# An antibody Fv at the surface of a sigma-E family factor

The starting design is an antibody Fv modelled against an RNA polymerase sigma-70 factor of the sigma-E family from Actinomycetes, or possibly one domain of it. It sits with CDR-H2 on a target loop, CDR-L3 along the C-terminal tail and CDR-L1 against a neighbouring surface.

Target sequence: MTLNWDSEFTQLYDRCNESMRFTAFLMCGNWHEAEDVLQSAFLKLYLAGPKLTDHSGIEGYLQQILVRTFIAERRRVRWRREKLTDALPDSLFVAPGAEDGLVVWEALSSMPARQRAVLVLRYWNDLSVEDVATALGCSTGTVKSQSSKGLQTLRHKLGPEFDPSRLGT

Starting design: VH: QVQLVQSGAEVKKPGASVKVSCKASGYTFTSYHIHWVRQAPGQGLEWMGRINPSNGNTKYAPRLQDRVTMTRDTSTSTVYMELSSLRSEDTAVYYCARVPKQILSGDEVWGQGTTVTVSS VL: DVVMTQSPLSLPVTLGQPASISCKSSQSVFMLPVFPALNWFQQRPGQSPRRLIYKASDRDSGVPDRFSGSGSGTDFTLKISRVEAEDVGVYYCMQTVYIPFTFGQGTRLEIK

The predicted pose of the binder on its target:
């Protein structure tokens, strides 16, 4: 039944857009690309909604669409441009008391864009090395080496006791 | 409607193993993690681990890491938690829970619980 | 492990009166970059736990607006503006930043 899909979609957007926009930002490295990926993902969900037989897991489905949309956009951008921005976003909302999160964010933003993307996909989105390699169009060896380098950067910023296996993503 | 239905109660002896199932329905099985949490009689909640059903990746609580195994069967939308070398302190209710992969959004759903009793 | 310390552990409350539960973490529980990964659960007698609050302050679907969460850093609070009979149960805070994920000891809310 899809009679109220527009209303359901609007409520979903209101509930999720901020969180999903930030996930896209972690992957893309800038707000313009993150917004494009986010808008594309929501459009894909909107068009798919009438065809879905079950809407109860729709937030998870949206998250999967977001990751796939990023992966598709990354392949397109990569073929056309070798530069990825590591600049801080034009605007970033930071909640009061989030100082520890800013340290991790500064570490992520200081990385080369491929290295950052590998970490986000591996540890925030829990993709396998093989899935990340496929998504980014590189070898599994490249994924492993980029992960290792990115984790070294995080350890330098967060201290020698930082253990990436303890992150709960 | 989203549901997690767990297998029935188990009575085991020390040293045995138990395997609890958690069958998911009403959503895209691979879009969410499944977590396992247990609660000993009269006690609080203890997180045991979680599995990503899309790729089988797991994370376990370190103190259970050597005894717990989580697997999934995507064809039946079912997750399994196996705990080996059972001890009396493993007597508990075991819950599975569907959790968004990014734990930043709503719609967490819990199974009904499975009582596991370990006694001589 | 991140230790989550709740107070009080027992909370008798008169119907219609407010209730407040404190949760303190042994270290910061912020998920990148800006949201605390601090959750509040309710477990009614004989039932599975139910999440009430996530990101320290966001109510889960279907949770009455008399429940509110607040806090940052290591100090978090769950408030119930007017306790109802159905609110009887045990309340747990939980951090989901570092493995193992850890719960507070629980606060038993009872009606006087």
């Amino acid at each position: 039944m899809t009679l109220n899909w527009d209303s359901e979609f609007t409520q979903l957007y209101d509930r999720c857009n901020e969180s999903m926009r930030f996930t896209a930002f972690l992957m893309c490295g800038n707000w313009h690309e993150a917004e494009d990926v986010l808008q594309s993902a929501f459009l894909k969900l909107y068009l798919a909604g009438p065809k879905l037989t079950d809407h109860s897991g729709i937030e998870g489905y949206l998250q999967q669409i977001l990751v796939r949309t990023f992966i598709a956009e990354r392949r397109r951008v990569r073929w056309r441009r070798e530069k990825l921005t590591d600049a801080l976003p034009d605007s970033l909302f930071v909640a009061p008391g989030a100082e520890d999160g800013l340290v991790v964010w500064e570490a992520l933003s200081s990385m080369p864009a491929r290295q950052r993307a590998v970490l986000v996909l591996r540890y925030w989105n829990d993709l396998s090395v093989e899935d990340v390699a496929t998504a980014l169009g590189c070898s599994t060896g490249t994924v492993k080496s980029q992960s290792s380098k990115g984790l070294q950067t995080l350890r330098h910023k967060l201290g020698p006791e930082f253990d990436p296996s303890r992150l709960g993503t | 409607q989203v549901q997690l239905v767990q297998s029935g109660a188990e009575v085991k002896k020390p040293g045995a193993s138990v395997k609890v199932s958690c069958k998911a329905s009403g959503y895209t099985f691979t879009s969410y993690h499944i977590h396992w949490v247990r609660q000993a009689p009269g006690q609080g909640l203890e997180w045991m681990g979680r599995i990503n059903p899309s790729n089988g990746n797991t994370k376990y609580a370190p103190r259970l890491q050597d005894r717990v195994t989580m697997t999934r069967d995507t064809s039946t939308s079912t997750v399994y938690m196996e705990l080996s070398s059972l001890r009396s302190e493993d007597t508990a209710v075991y819950y599975c829970a569907r959790v968004p992969k990014q734990i930043l959004s709503g719609d967490e759903v819990w199974g009904q619980g499975t009582t596991v009793t370990v006694s001589s | 492990d991140v230790v989550m310390t709740q107070s009080p552990l027992s909370l008798p409350v008169t119907l219609g009166q407010p209730a407040s539960i404190s949760c303190k973490s042994s270290q910061s529980v912020f998920m990148l970059p800006v949201f605390p990964a601090l959750n509040w659960f309710q477990q009614r007698p004989g039932q599975s736990p139910r999440r009430l609050i996530y990101k320290a302050s966001d109510r889960d679907s279907g949770v009455p607006d008399r429940f509110s969460g607040s806090g940052s850093g290591t100090d978090f609070t769950l408030k119930i503006s007017r306790v109802e009979a159905e609110d009887v149960g045990v309340y747990y805070c939980m951090q989901t930043v570092y493995i193992p994920f850890t719960f507070g000891q629980g606060t038993r809310l009872e009606i006087k």

Numbering is sequential along each chain. Binder residues are marked VH or VL, and unmarked residues belong to the target. The structures and binding effects are all model predictions, and experiments might show otherwise.

The target's Asp126 is the polar centre of the site, forming a salt bridge with VH Arg50 and hydrogen bonds with VH Asn52 and VH Asn55. In the tail, Gly168 and Arg166 pair backbone to backbone with VL Val97 and VL Ile99, respectively.

## CDR-L1 and the surrounding loops

Variant 1 combines VH Arg50Ser with VL Phe30Tyr, VL Phe35Gly and VL Tyr98Gln, and scores below the start. It cannot be placed confidently on the target, so only the old contacts offer clues. Serine lacks the charge to pair with Asp126, and glycine removes the ring that lay against Glu18. Either loss could contribute.

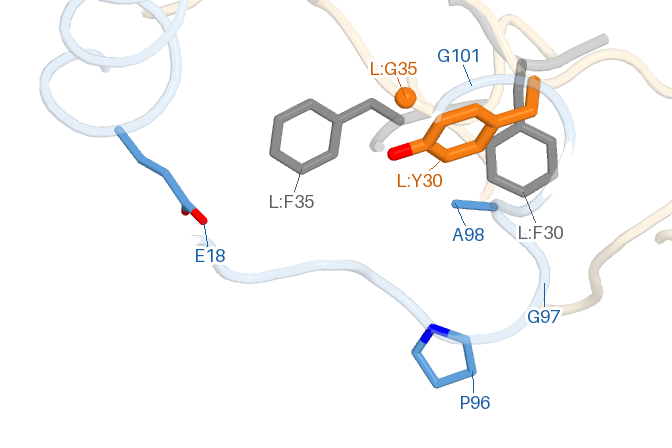
VL Phe30Tyr and VL Phe35Gly are laid onto the earlier pose near Glu18, Gly97 and Ala98, with old side chains gray, new ones orange and target residues blue. These views use one predicted model apiece and draw its polar contacts as dashes; the text counts only contacts that most of the models share.

Variant 2, carrying VH Lys101Asn, VL Leu32Met, VL Pro33Phe and VL Val34Leu, is predicted to weaken binding relative to the start. VL Leu32 originally rests on Gly101 and Val104, but the new contacts are uncertain. A more flexible methionine and the loss of the adjacent proline may loosen CDR-L1.

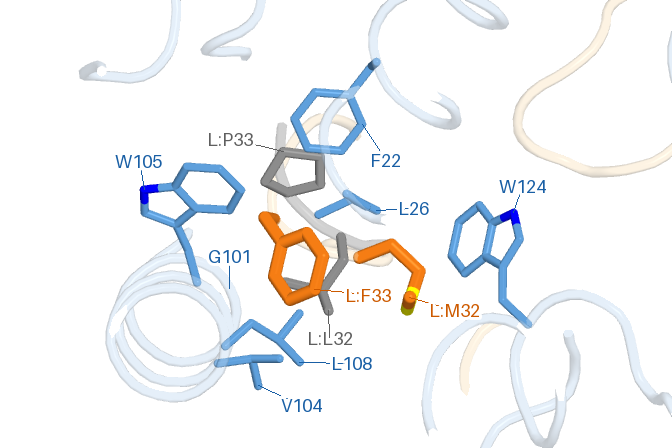
VL Leu32Met and VL Pro33Phe are shown with Leu26, Gly101, Val104 and Trp124.

Variant 3 introduces VH Tyr32Gln, VH Lys101Asn, VH Ser105Asn and VL Phe35Arg, and scores below the start. Arginine could in principle pair with Glu18, which the phenylalanine touched, but no reliable pose emerges to support that pairing. The start remains the running best.

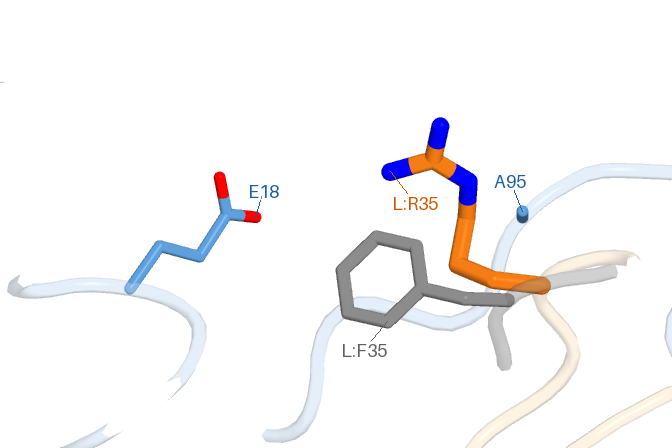
VL Phe35Arg is superimposed on the earlier pose beside Glu18 and Ala95.

Variant 4 brings together VH Thr30His, VH Arg98Tyr, VL Phe35Tyr and VL Val97Glu, and is predicted to strengthen binding, becoming the running best. Neither VH position touches the target steadily, before or after. VL Tyr35 gives up the Glu18 contact, while VL Glu97 retains the backbone bond to Gly168. Elsewhere, VH Lys101 gains a hydrogen bond to the Asn125 backbone, and VL Met31 meets Val104 and Leu167 as VL Ile99 leaves the latter. The benefit may therefore be indirect, and no single replacement can claim it.

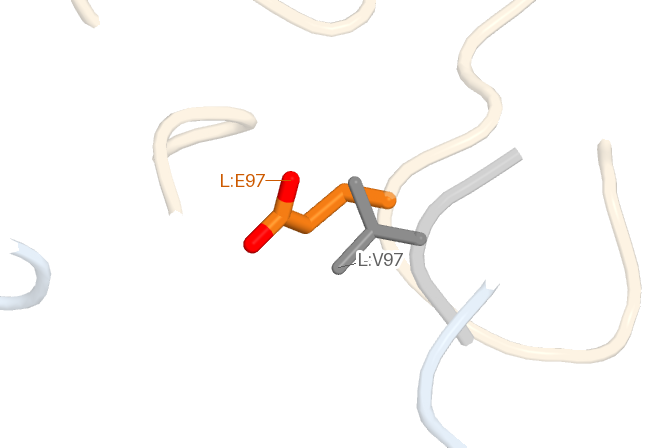
VL Val97Glu is shown with no target residue close enough to draw.

Variant 5, with VH Leu104Ser, VL Phe30Leu, VL Leu32Phe and VL Val34Phe, scores below variant 4. In the running best, VL Leu32 lies among Leu26, Val104, Trp105 and Trp124, whereas phenylalanine keeps only Val104. VL Phe34 reaches Leu88 and Trp105 but leaves Phe22, and VH Ser104 loses the leucine's contact with Met20. The pose shifts, suggesting that the larger rings fit this hydrophobic surface poorly.

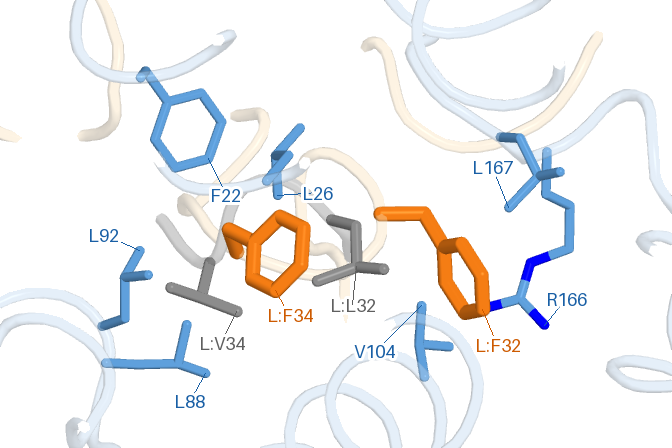
VL Leu32Phe and VL Val34Phe appear near Phe22, Leu26, Leu92 and Val104, with the old binder laid onto the new pose.

## CDR-L3 and the VH loops

Variant 6 makes the single replacement VL Glu97Val and scores far below the running best. The glutamate's hydrogen bond to Gly168 uses its backbone, which valine also offers, yet the variant has no dependable pose. Glutamate evidently matters to the prediction in this particular sequence, although the contacts do not explain why.

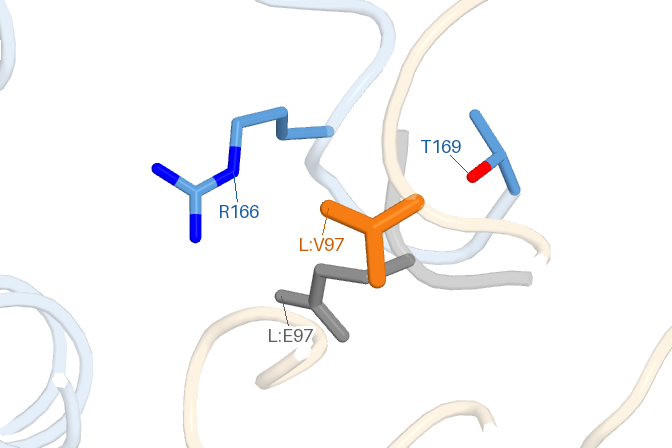
VL Glu97Val is shown with Arg166 and Thr169.

In variant 7, VH Leu104Ile, VH Ser105Asn, VL Thr96Ile and VL Tyr98His are predicted to weaken binding greatly. VH Leu104 previously lay against Met20, while the other three residues only grazed the target. The new arrangement is unresolved. Isoleucine branches closer to the backbone than leucine and is bulkier than threonine, so it may fit poorly in either loop.

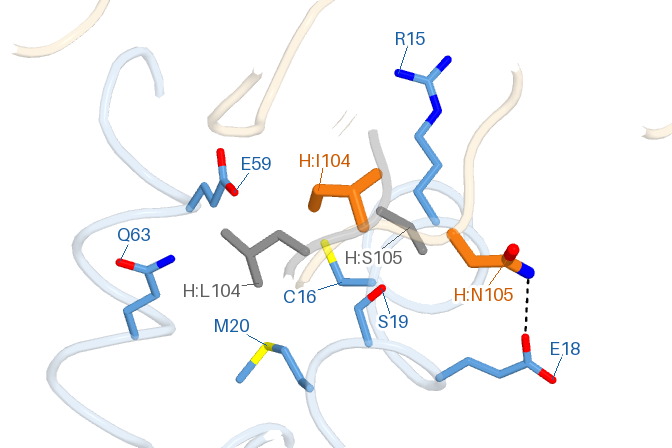
VH Leu104Ile and VH Ser105Asn are drawn near Arg15, Ser19 and Met20.

Variant 8 carries VH Ser31Leu, VH His33Phe, VL Phe30Asn and VL Thr96His, and scores far below variant 4. Phenylalanine cannot reproduce the hydrogen bond from VH His33 to Asp126, and asparagine offers little of the nonpolar surface that VL Phe30 presented to Ala95 and Ala98. Without a trustworthy pose, both explanations remain inferences.

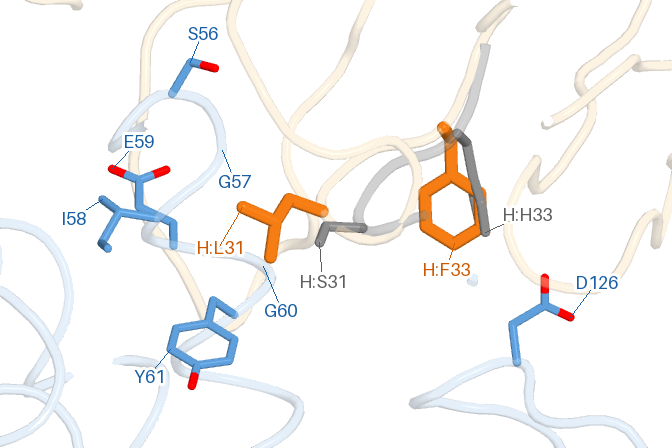
VH Ser31Leu and VH His33Phe are laid onto the earlier pose near Glu59, Gly60 and Asp126.

Variant 9 contains only VL Thr96Ser, which is predicted to strengthen binding and is carried forward. Both residues merely brush Gly168, but VL Pro33 gains contacts with Leu92 and Val94. Removing a methyl group while keeping the hydroxyl may let CDR-L3 and the adjacent CDR-L1 settle more favourably.

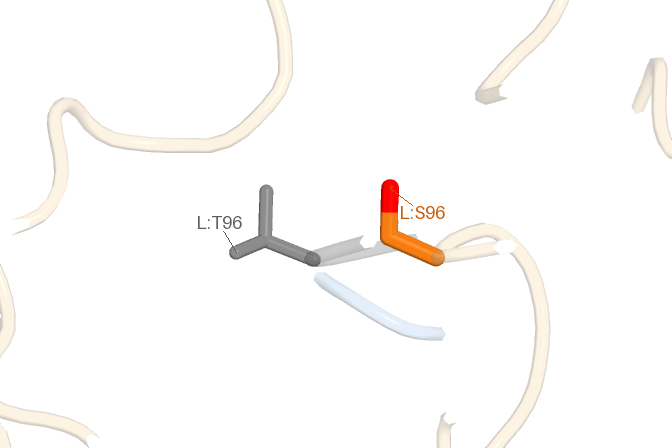
VL Thr96Ser appears with no target residue within drawing distance.

Variant 10 adds VH Asn57Tyr, VH Leu104Asp, VL Ser28Gly and VL Phe30Ser, and scores far below variant 9. Its placement is uncertain, but the chemistry suggests several costs. Tyrosine displaces an amide bonded to Asp126, and serine removes a ring lying on Gly97 and Ala98. Aspartate puts a negative charge where VH Leu104 touched Ser19 and the acidic Glu18, inviting repulsion.

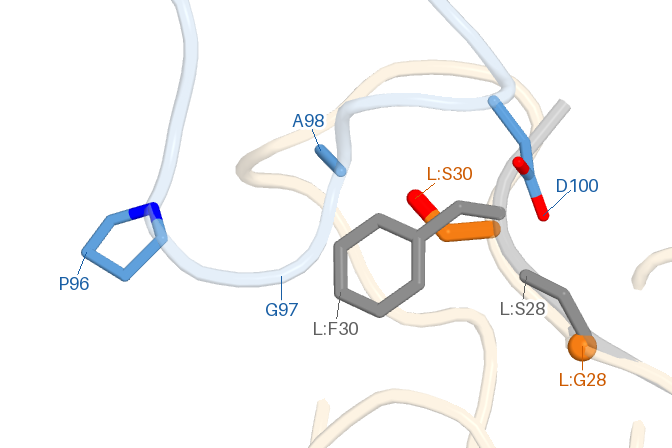
VL Phe30Ser and VL Ser28Gly are overlaid on the earlier pose beside Gly97, Ala98 and Asp100.

With VH Thr28Ile alone, variant 11 scores above variant 9 and becomes the running best. Neither side chain holds a steady target contact. Further along CDR-H1, however, VH Phe29 comes to rest on Glu59, and the backbones of VH His30 and VH Ser31 form hydrogen bonds to it. Isoleucine may help by repositioning its loop, even though VL Ile99 loses a hydrogen bond to Arg166.

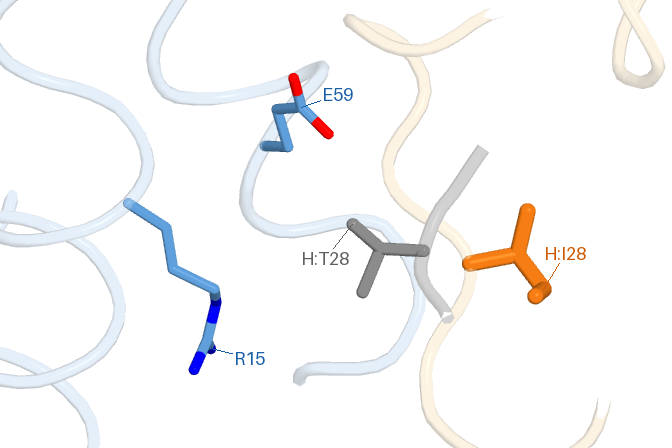
VH Thr28Ile is shown with Arg15 and Glu59.

Variant 12 combines VH Tyr98Arg, VH Ile103Asn, VL Tyr35Phe and VL Glu97Val, and is predicted to strengthen binding, so all four are kept. The two VH positions make no lasting target contact in either form. VL Phe35 keeps the tyrosine's contact with Phe22 and adds Trp124, aromatic neighbours that plausibly suit a less polar ring. VL Val97 preserves the backbone bond to Gly168.

Elsewhere, VH His30 trades Glu59 for the Ser56 backbone, VH Tyr32 takes over from VH Phe29 against Arg15, and VH Lys59 reaches the Ser165 backbone. The valine that was so costly in variant 6 is accommodated here, which implies that its effect depends on the surrounding sequence.

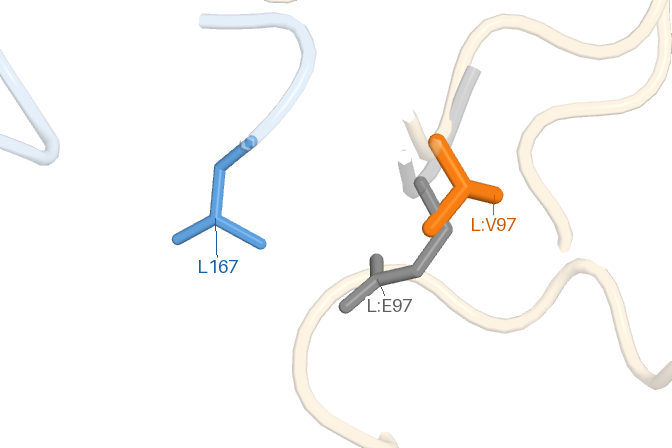
VL Glu97Val is drawn with Leu167.

## The target's tail and the surface around Phe22

Variant 13, comprising VH Asn55Ser, VH Lys59Ala, VL Tyr98Trp and VL Phe101Asp, scores far below variant 12. No convincing pose is obtained. Alanine cannot make the hydrogen bonds that link VH Lys59 to Ser165, Leu167 and Thr169, and aspartate substitutes a charge for the ring covering Gly168. The contacts of VH Asn55 with Asp126 and VL Tyr98 with Leu167 may suffer too.

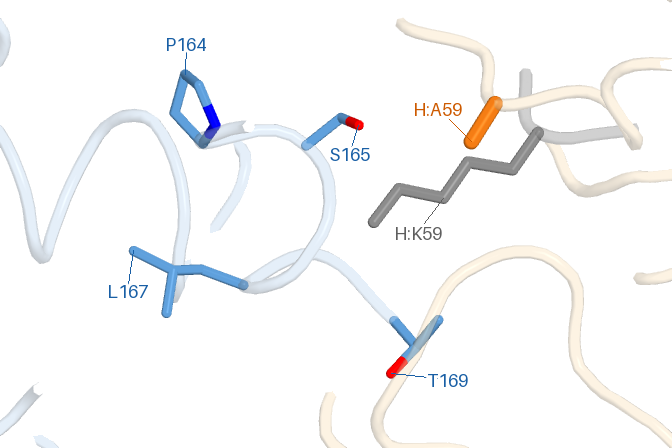
VH Lys59Ala is shown beside Ser165, Leu167 and Thr169.

Variant 14 introduces VH Leu104Lys, VH Ser105Lys, VL Pro33Leu and VL Lys55His, and is predicted to weaken binding sharply. VH Leu104 had nestled among Glu18, Ser19, Phe22 and Trp124, whereas neither new lysine engages the target steadily. In CDR-L2, histidine forfeits the salt bridge from VL Lys55 to Glu18. VL Leu33 keeps Gly101 and adds Leu102, apparently too little to compensate.

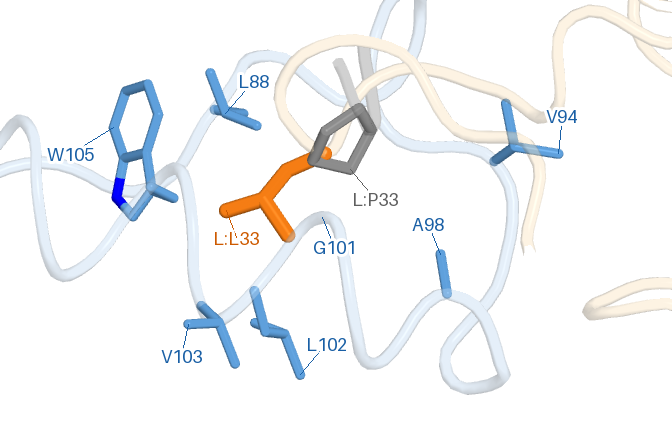
VL Pro33Leu is drawn near Gly101, Leu102 and Trp105.

Variant 15 carries VH Arg50Leu, VL Lys55Asn, VL Tyr98Phe and VL Phe101Tyr, and scores far below the running best. The aromatic exchanges alter only hydroxyl groups on rings that touched Leu167 and Gly168, while the other replacements remove the positive partners of Asp126 and Glu18. Losing those salt bridges seems the likelier cause, though the pose is too uncertain to tell.

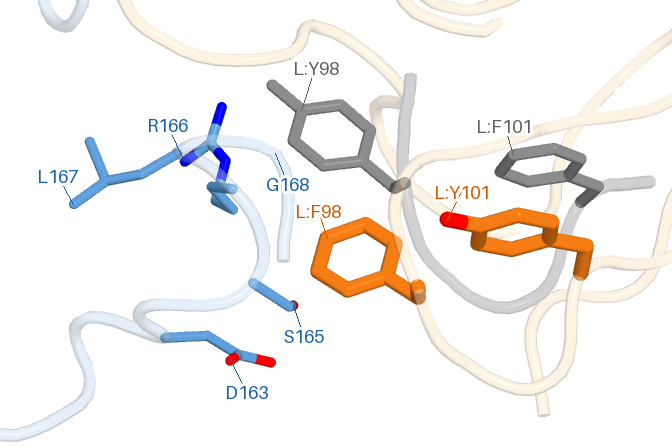
VL Tyr98Phe and VL Phe101Tyr appear alongside Arg166, Leu167 and Gly168.

In variant 16, VL Phe30Ile, VL Leu32Phe, VL Ala37Gly and VL Tyr98Gln are predicted to weaken binding greatly. VL Ile30 meets Ala98 instead of Ala95, and VL Phe32 gains Val104, Trp105 and Leu108 but leaves Trp124. As in variant 5, the pose shifts. VL Gln98 loses the tyrosine's contact with Leu167, and VH Lys59 releases the tail's backbone, so the added hydrophobic contact may come at the expense of the tail.

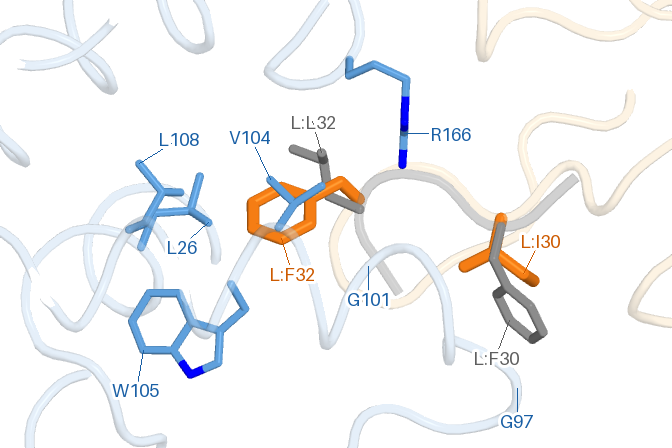
VL Leu32Phe and VL Phe30Ile are shown with Leu26, Val104, Trp105 and Leu108.

Variant 17 combines VH Ile28Thr, VH His33Tyr, VL Met31Phe and VL Tyr98Gln, and scores below the running best. VH Tyr33 only skims the Asp126 region, as the histidine did. VL Phe31 exchanges Thr169 for Leu167, while VL Gln98 moves from Leu167 to Arg166. VH Ser105 gains hydrogen bonds to Glu18, but VH Lys59 loses its bonds to the tail. That loss, and the reversal of the favourable replacement in variant 11, may account for the decline.

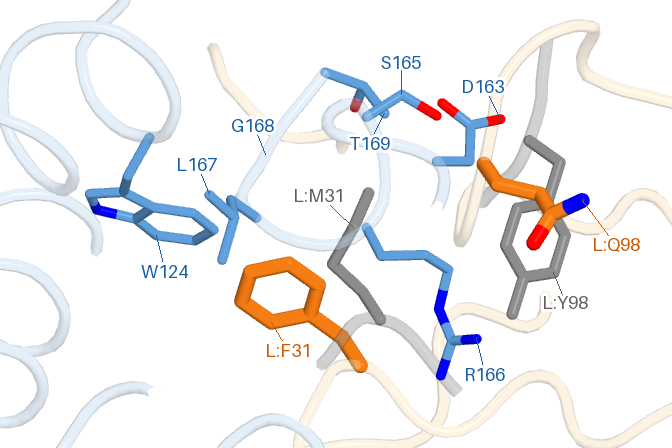
VL Met31Phe and VL Tyr98Gln are drawn with Trp124, Arg166, Leu167 and Gly168.

## The interface as a whole

Variant 12 is the best design overall and scores far above the start, with a confidently predicted interface. Its net replacements are VH Thr28Ile, VH Thr30His, VH Ile103Asn and VL Thr96Ser.

Final design: VH: QVQLVQSGAEVKKPGASVKVSCKASGYIFHSYHIHWVRQAPGQGLEWMGRINPSNGNTKYAPRLQDRVTMTRDTSTSTVYMELSSLRSEDTAVYYCARVPKQNLSGDEVWGQGTTVTVSS VL: DVVMTQSPLSLPVTLGQPASISCKSSQSVFMLPVFPALNWFQQRPGQSPRRLIYKASDRDSGVPDRFSGSGSGTDFTLKISRVEAEDVGVYYCMQSVYIPFTFGQGTRLEIK

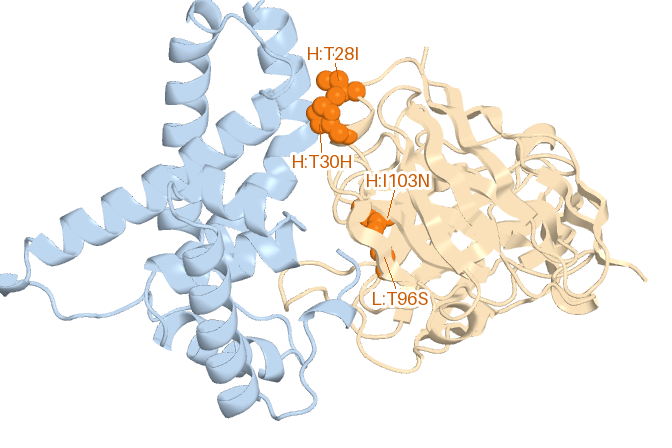
The final complex shows the target in pale blue and the binder in pale orange, with side chains that differ from the start as orange spheres.

The predictions favour a polar surround for Asp126, with a positive charge at VH Arg50 and amides at VH Asn52, VH Asn55 and VH Asn57. VL Lys55 and VH Lys101 supply positive partners for Glu18 and Glu59. The tail is held by the long side chain of VH Lys59, the backbones of VL Val97 and VL Ile99, and the rings of VL Tyr98 and VL Phe101.

Around Phe22, Leu26 and Trp124, the models favour aliphatic side chains at VH Leu104, VL Leu32 and VL Val34, together with the ring of VL Phe35. VH Ile28 and VL Ser96 each have support from a single replacement and appear to act through neighbouring residues.

Designs fare worse in these predictions when they remove the salt bridges, put polar or charged groups in place of VH Leu104, enlarge VL Leu32, or replace VL Phe30 or VL Tyr98. Because those replacements always come in combination with others, each is a provisional warning.